Student: A phenylalanine sits in a loop of our target, flagellar calmodulin, beside helices rich in methionine and glutamate. What does such a site want from an 86-residue minibinder?

Target: MSREAISNNELTEEQIAEFKEAFSLFDKDGDGTITTSELGTVMRSLGQNPTEAELHDMINEVDADGNGTIDFTEFLTMMAKKMKDTDNEEEIKEAFKVFDKDGNGFISAQELRHVMCNLGEKLTDEEVDEMIREADIDGDNQINYTEFVKMMMQK

Starting binder: PPPSGLSRKKIKKIFKKIFKKYKYLMYLVFSFLVQLVKKIKKGNASEEEIEKKMKRLYKILKKEGNEIIAEEFLKPIKKVVKKLLQ

This is the structural model for those sequences.
């Protein structure tokens, strides 16, 4: 178990315990390993679309034994790396895709408000309104999240 | 025009926190799904057991967010379960 990978991300000890609990809910047999096929299947089921090269890169970065499977420690390392990479424009766009029910590259201002009110700790209604106004670049109550993410990543 | 108490820099900071929380919850769902898929492929998961474990995941998600968020993050799981058990 690599402490460097855990300490270099923004995961708290409580978050690590929650990952372990979620990972272990079905791990009665103590198998605990993940194949690239299973990883890809789950990611696609969640609306993500990794390429085969991306899947191999993810696995290769954490598969210390080179056996093509990932145990919980390696899985946690992979999750920590994904969490640390919060400035990755593509991952932020992929997060927005979960709420893009039509797959058209937009989410409604109401959907973004829903996310902010429930995930943003104690934002006031005025703060939410201001942030929605910033995200709604064209003023049409539709958020082009590719352009919004690009704007947020500017210096 | 002056901001309504929020600068652009502050708005970016708030959005980054929200996205970080979102990613964390998605990875909790992902962790659950990885083991669920493995269990279903082995034929070791009943529908009743899956529902029971989903209720436990719901409690974890609710702790990190709220009831509304927990329900939203379970929706993709319910879709996957329905497809895989058919």
């Amino acid at each position: 178990m690599s402490r460097e990978a855990i300490s270099n991300n923004e995961l708290t000890e409580e978050q690590i315990a929650e990952f372990k609990e979620a990972f272990s809910l079905f791990d009665k047999d103590g198998d605990g390993t993940i194949t690239t096929s299973e990883l890809g299947t789950v990611m696609r089921s969640l609306g993500q679309n990794p390429t085969e090269a991306e899947l191999h890169d993810m696995i290769n970065e954490v598969d210390a034994d080179g056996n093509g499977t990932i145990d919980f420690t390696e899985f946690l390392t992979m999750m920590a790396k994904k969490m640390k990479d919060t400035d990755n424009e593509e991952e932020i766009k992929e997060a927005f895709k979960v709420f893009d029910k039509d797959g058209n590259g937009f989410i409604s201002a109401q959907e973004l408000r829903h996310v902010m009110c429930n995930l943003g700790e104690k934002l006031t209604d005025e703060e939410v309104d201001e942030m929605i106004r910033e995200a709604d670049i064209d003023g049409d109550n539709q958020i082009n999240y590719t352009e919004f993410v690009k704007m947020m990543m500017q210096k | 025009p002056p901001p309504s108490g929020l600068s652009r820099k502050k708005i970016k900071k708030i959005f980054k926190k929200i996205f970080k929380k979102y990613k964390y919850l998605m990875y909790l769902v992902f962790s659950f799904l990885v083991q669920l898929v493995k269990k279903i492929k082995k034929g070791n998961a009943s529908e009743e057991e899956i529902e029971k474990k989903m209720k436990r995941l719901y409690k974890i998600l609710k702790k990190e967010g709220n009831e509304i968020i927990a329900e939203e993050f379970l929706k993709p799981i319910k879709k996957v379960v329905k497809k895989l058990l058919q």

Tutor: We can compare each mutant with the incumbent, the best design so far. All structures and outcomes here come from computed predictions of the interface, not from measurements.

Student: What does Ile18→Val/Gln35→Gly do in the binder's first helix?

Tutor: Predicted binding is improved, and this mutant becomes the incumbent. The smaller Val18 still rests against the target's Met116 and Leu119, though it leaves Gly120. Gly35 gives up most of glutamine's contact with target Phe23. These losses don't explain the gain, and neither substitution can be credited alone.

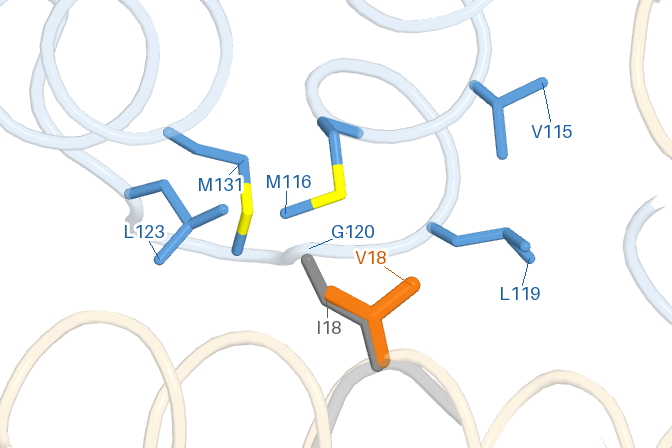
Ile18→Val near target Met116, Leu119 and Gly120, with the old side chain gray, the new one orange and target residues blue. These views use one predicted model apiece and draw its polar contacts as dashes; the description keeps to bonds found in a majority of the models.

Student: And Val34→Leu, farther along that helix?

Tutor: Predicted binding is essentially unchanged, so valine stays. Leucine keeps the target's Phe23 and Ile34 while trading Phe75 for Glu38 and Val42. The patch seems to accept either nonpolar side chain.

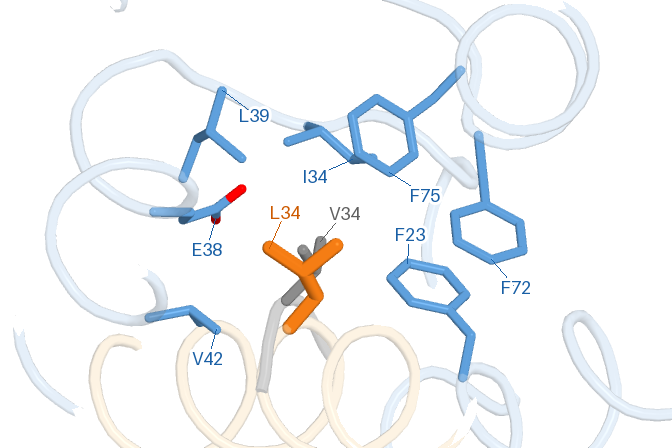
Val34→Leu among target Phe23, Ile34, Val42 and Phe75.

Student: What about Phe15→Trp/Tyr27→Trp?

Tutor: That mutant is a poorer predicted binder. Trp15 exchanges the target's Ile92 and Phe96 for Leu112 and Met116. Trp27 stays against target Phe19 and Met79 but lacks tyrosine's hydrogen bond to Glu91. Bulkier rings may fit less well at one or both of these first-helix positions.

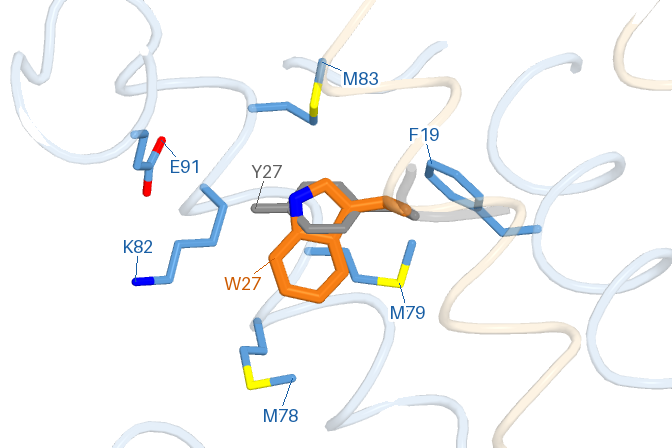
Tyr27→Trp with target Phe19, Met79, Lys82 and Glu91.

Student: How does Leu28→Glu fare?

Tutor: Predicted binding is greatly reduced, and the binder can no longer be placed reliably. Leu28, in the first helix, lies against the target's Glu18 and Phe19. Glutamate probably both removes nonpolar cover from the ring and brings a negative charge next to another.

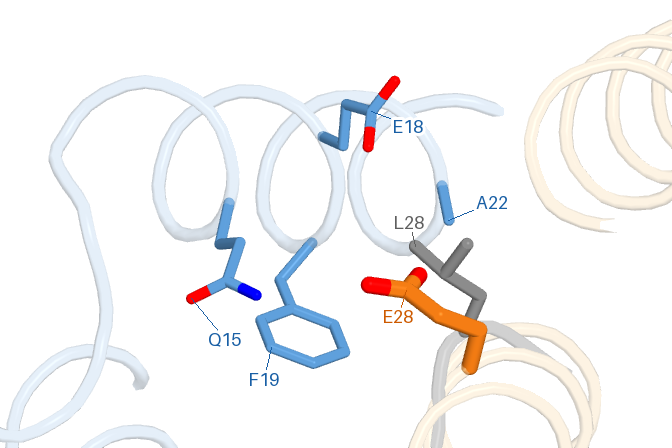
Leu28→Glu laid onto the incumbent's pose, near target Glu18 and Phe19.

Student: What happens with Lys16→Leu/Lys20→Glu?

Tutor: The pair is expected to hurt. Lys16 forms a salt bridge with target Asp87, whereas leucine only brushes Thr86 and Ile92. Binder position 20 makes little contact either way. The lost bridge is a plausible cause, as is a less positive helix facing an acidic target.

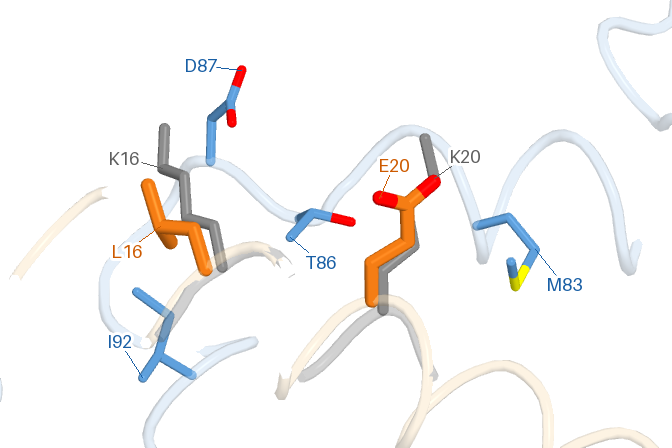
Lys16→Leu/Lys20→Glu with target Met83, Thr86, Asp87 and Ile92.

Student: And Ile11→Trp/Ser31→Asp?

Tutor: By the model, this mutant is far less likely to bind, and it has no dependable pose. In the incumbent, Ile11 meets the target's Glu130, Met131 and Glu134, while Ser31 grazes Phe19, Phe23 and Phe75. Tryptophan might crowd its neighbors, or aspartate might strand a charge among aromatic rings.

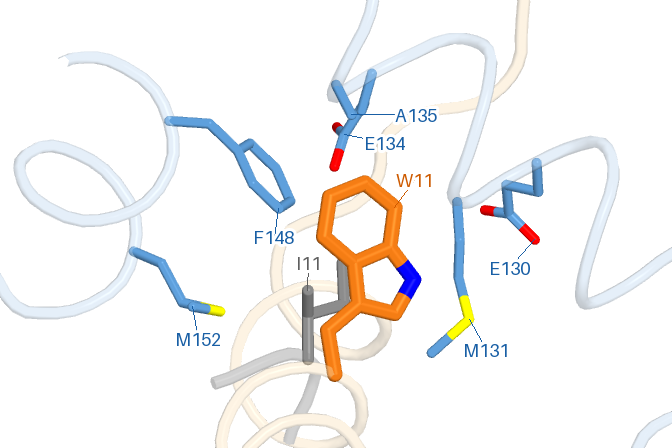
Ile11→Trp beside target Glu130, Met131 and Glu134.

Student: What does Leu28→Trp/Lys42→Glu do?

Tutor: It is predicted to impair binding. Trp28 keeps the target's Glu18 and Phe19 and adds Ala22. Farther along the first helix, Lys42 loses its salt bridge to target Asp31, and the new glutamate sits near Asp27. Repulsion from that acidic loop could be responsible, though the larger ring may also contribute.

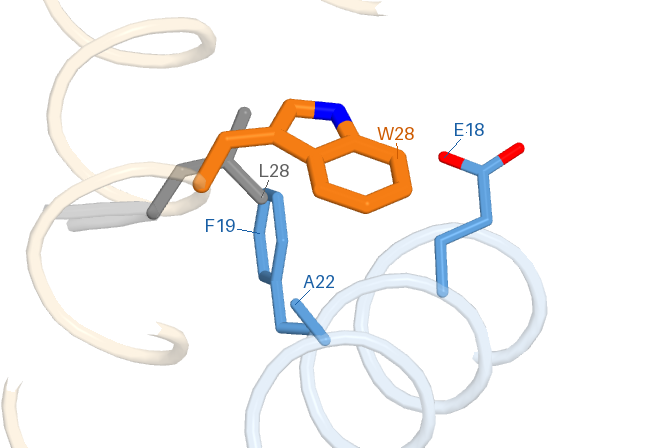
Leu28→Trp with target Glu18, Phe19 and Ala22.

Student: How about Val34→Asp/Gly35→Leu?

Tutor: Predicted binding is reduced, and the binder shifts. Valine's contacts with the target's Phe23, Ile34 and Phe75 disappear, leaving aspartate just skimming Thr41. Leu35 does reach target Phe26, the loop phenylalanine. Burying a carboxylate means stripping away its water, which may be why position 34 leaves the nonpolar patch.

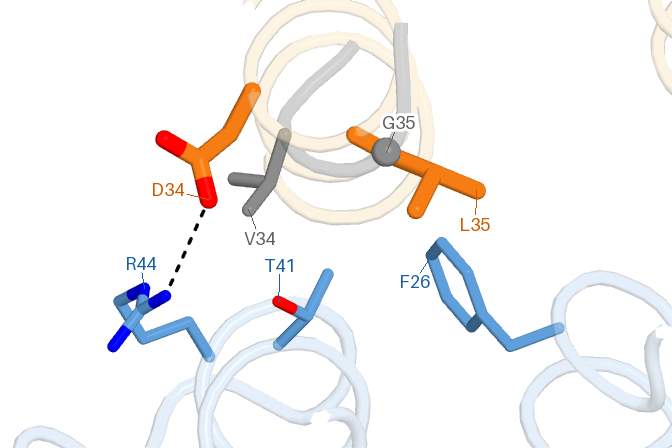
Val34→Asp/Gly35→Leu near target Phe26, Thr41 and Arg44, with the old binder laid onto the new pose.

Student: What comes of Tyr27→Leu/Val34→Leu?

Tutor: This is a better predicted binder, and both substitutions are carried forward. Leu27 keeps the target's Phe19 and Met79 and gains Leu76, giving up Lys82, Met83 and the hydrogen bond to Glu91. Leu34 adds target Val42 to valine's partners. Since Val34→Leu alone makes no clear difference, the gain points to Leu27, by itself or in combination. A compact nonpolar side chain may suit that pocket better than a large ring.

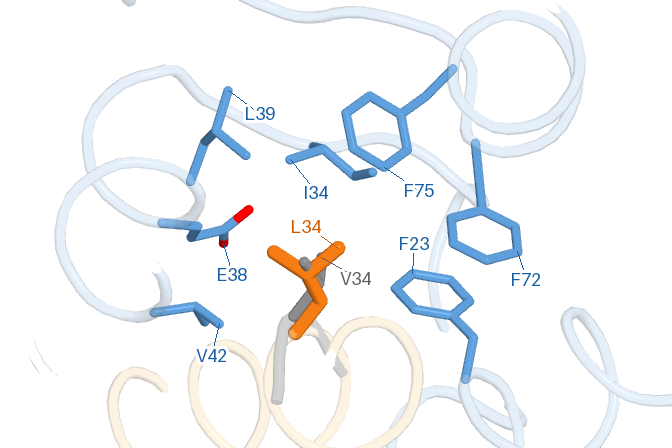
Val34→Leu with target Phe23, Ile34, Val42 and Phe75.

Student: And Phe30→Leu/Leu34→Ile?

Tutor: Predicted binding is sharply reduced. From the first helix, Phe30 spans the target's Leu39, Val42, Met43, Leu46 and Phe75, but leucine reaches only Val42 and Phe75. The binder's new Ile34 also loses target Val42. Both substitutions look conservative, yet together they seem to leave the pocket underfilled.

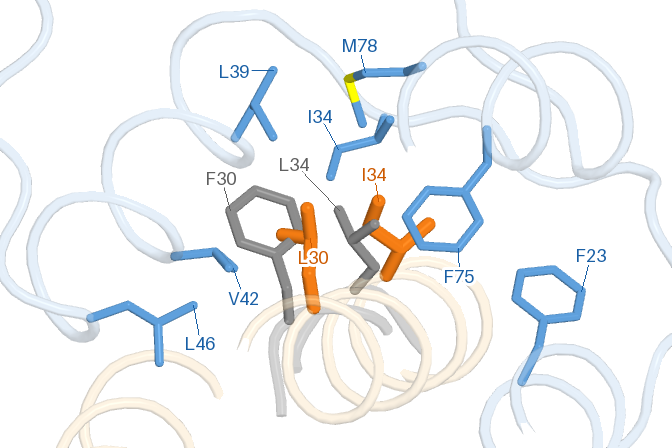
Phe30→Leu/Leu34→Ile among target Phe23, Leu39, Val42, Leu46 and Phe75.

Student: What about Phe30→Asp/Phe32→Glu?

Tutor: The model makes this mutant less likely to bind. Phe30's pocket contacts go, as do those of Phe32 with the target's Leu25 and Phe26, and neither acid finds a lasting partner. The pose moves, and binder Tyr24 and Leu27 lose target Phe19. Charges presumably suit these greasy surfaces poorly, though the contacts don't explain why the penalty is milder than for the previous mutant.

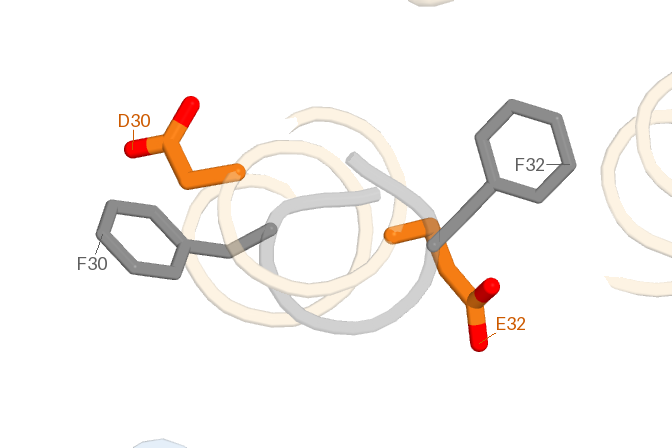
Phe30→Asp/Phe32→Glu, with the old binder laid onto the new pose and no target residue close enough to draw.

Student: How does Lys53→Ala/Pro76→Glu/Val80→Ile fare, in the second and third helices?

Tutor: It is expected to help, and all three join the incumbent. Ala53 touches the target's Leu25 and Phe26 as lysine does, and binder Ala45 now meets Phe26 too. Position 76 has no stable target contact before or after, and Ile80 only grazes target Ser45 and Leu46, where valine rests on Ser45. Replacing proline might steady the third helix, but the contacts don't establish a cause.

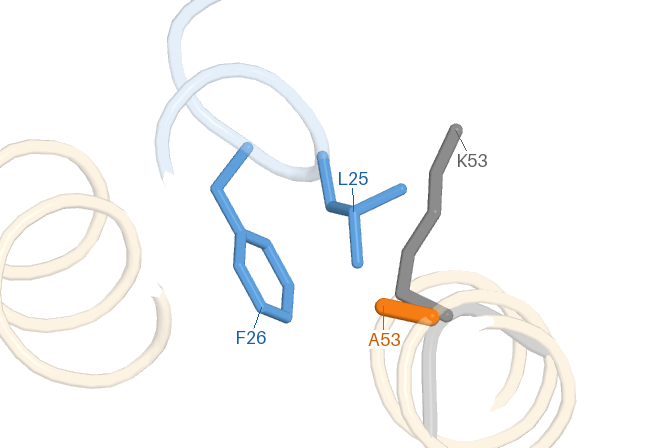
Lys53→Ala beside target Leu25 and Phe26.

Student: What does Ile11→Val do?

Tutor: It leaves predicted binding about the same, so isoleucine stays. Valine retains the target's Met131 and loses Glu134 and Met152, suggesting that the extra reach matters little.

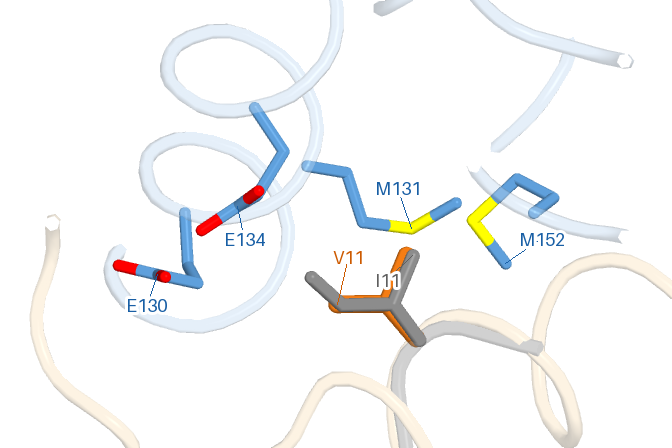
Ile11→Val with target Met131, Glu134 and Met152.

Student: And Met26→Lys/Ile60→Arg?

Tutor: Together they are predicted to impair binding. On the second helix, Ile60 lies against the target's Glu18 and Glu21, while arginine makes a hydrogen bond to the Glu18 backbone and a salt bridge with Glu21. Binder position 26 swaps a faint contact with target Leu46 for one with Glu91, and binder Lys23 loses its bridge to Glu91. The new polar bonds may not repay what is disturbed elsewhere.

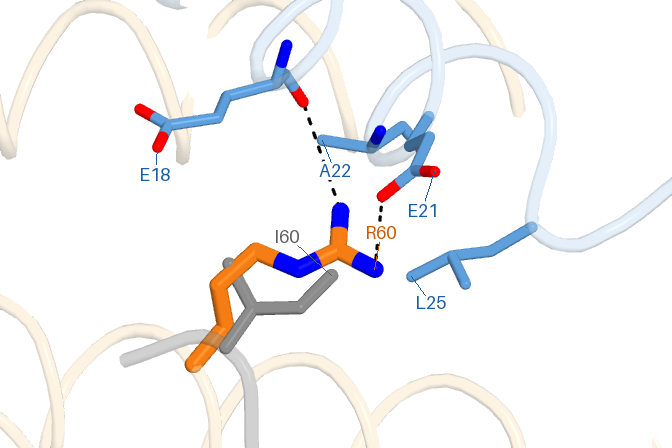
Ile60→Arg near target Glu18 and Glu21.

Student: What happens with Pro3→Ala/Phe19→Tyr/Lys38→Arg?

Tutor: Predicted binding is much the same, and the incumbent stands. Position 3, in the binder's opening loop, hardly reaches target Glu130 either way. Tyr19 keeps the target's Ile92 and Ala95 but loses Phe96. Arg38 preserves lysine's bridge to target Glu38, adding one to Asp27 and a hydrogen bond to the Asp31 backbone. Gains and losses may cancel, or each may be small.

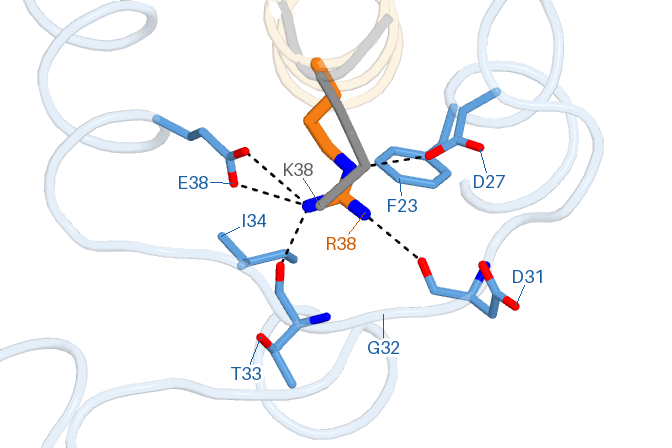
Lys38→Arg with target Asp27, Asp31, Thr33 and Glu38.

Student: How about Ile11→Val/Glu64→His?

Tutor: The predicted effect on binding is neutral, so neither is kept. Val11 again holds only target Met131. On the second helix, His64 replaces a like-charge approach to target Glu18 with a hydrogen bond, which looks favorable but brings no evident benefit.

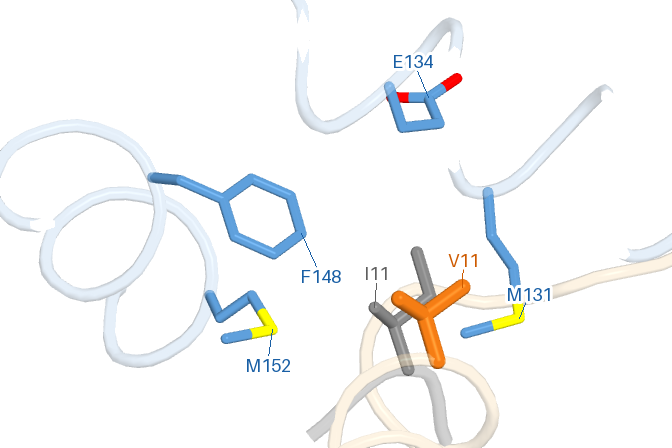
Ile11→Val near target Met131, Glu134, Phe148 and Met152.

Student: And Tyr22→His?

Tutor: Predicted binding is improved, making this the incumbent. In the first helix, tyrosine lies against the target's Ala95 and Val98, whereas histidine sits against Val98 and Leu119. Nearby, binder Ile14 gains target Met116. The substitution stands alone and so earns the credit, perhaps because the smaller ring lets the helix settle against that surface.

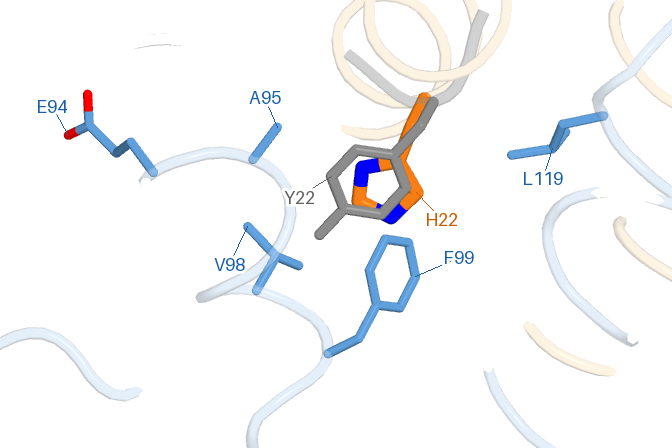
Tyr22→His among target Ala95, Val98 and Leu119.

Student: Which design comes out best overall?

Tutor: This incumbent, a far better predicted binder than the start. It carries Ile18→Val/Tyr22→His/Tyr27→Leu/Val34→Leu/Gln35→Gly/Lys53→Ala/Pro76→Glu/Val80→Ile.

Its sequence: PPPSGLSRKKIKKIFKKVFKKHKYLMLLVFSFLLGLVKKIKKGNASEEEIEKAMKRLYKILKKEGNEIIAEEFLKEIKKIVKKLLQ

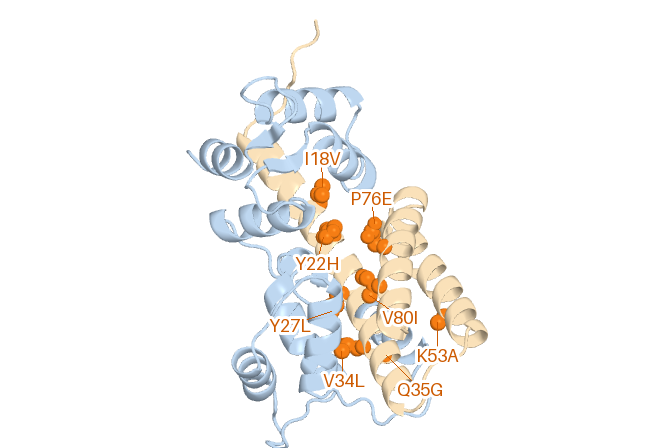
The whole final complex, with the target pale blue, the binder pale orange and side chains that differ from the start as orange spheres.

Student: So what does this target want from a binder?

Tutor: The predictions favor a long first helix whose nonpolar side chains match the target's pockets in size: phenylalanine at binder positions 15 and 30, leucine at 27 and 28, and leucine or valine at 34, with Phe32 covering the target's Phe26. They prefer histidine to tyrosine at binder position 22 and accept isoleucine or valine at 11. Around that core, they favor keeping positive side chains at 16, 38 and 42, facing the target's acidic residues.

The clearest thing to avoid is glutamate at binder position 28. On the less certain evidence of combined substitutions, the predictions also disfavor acids at 30, 31, 32, 34 and 42, tryptophan at 11, 15, 27 and 28, and shrinking Phe30 while placing isoleucine at 34. They reward a well-fitted nonpolar core more than extra salt bridges at its edge.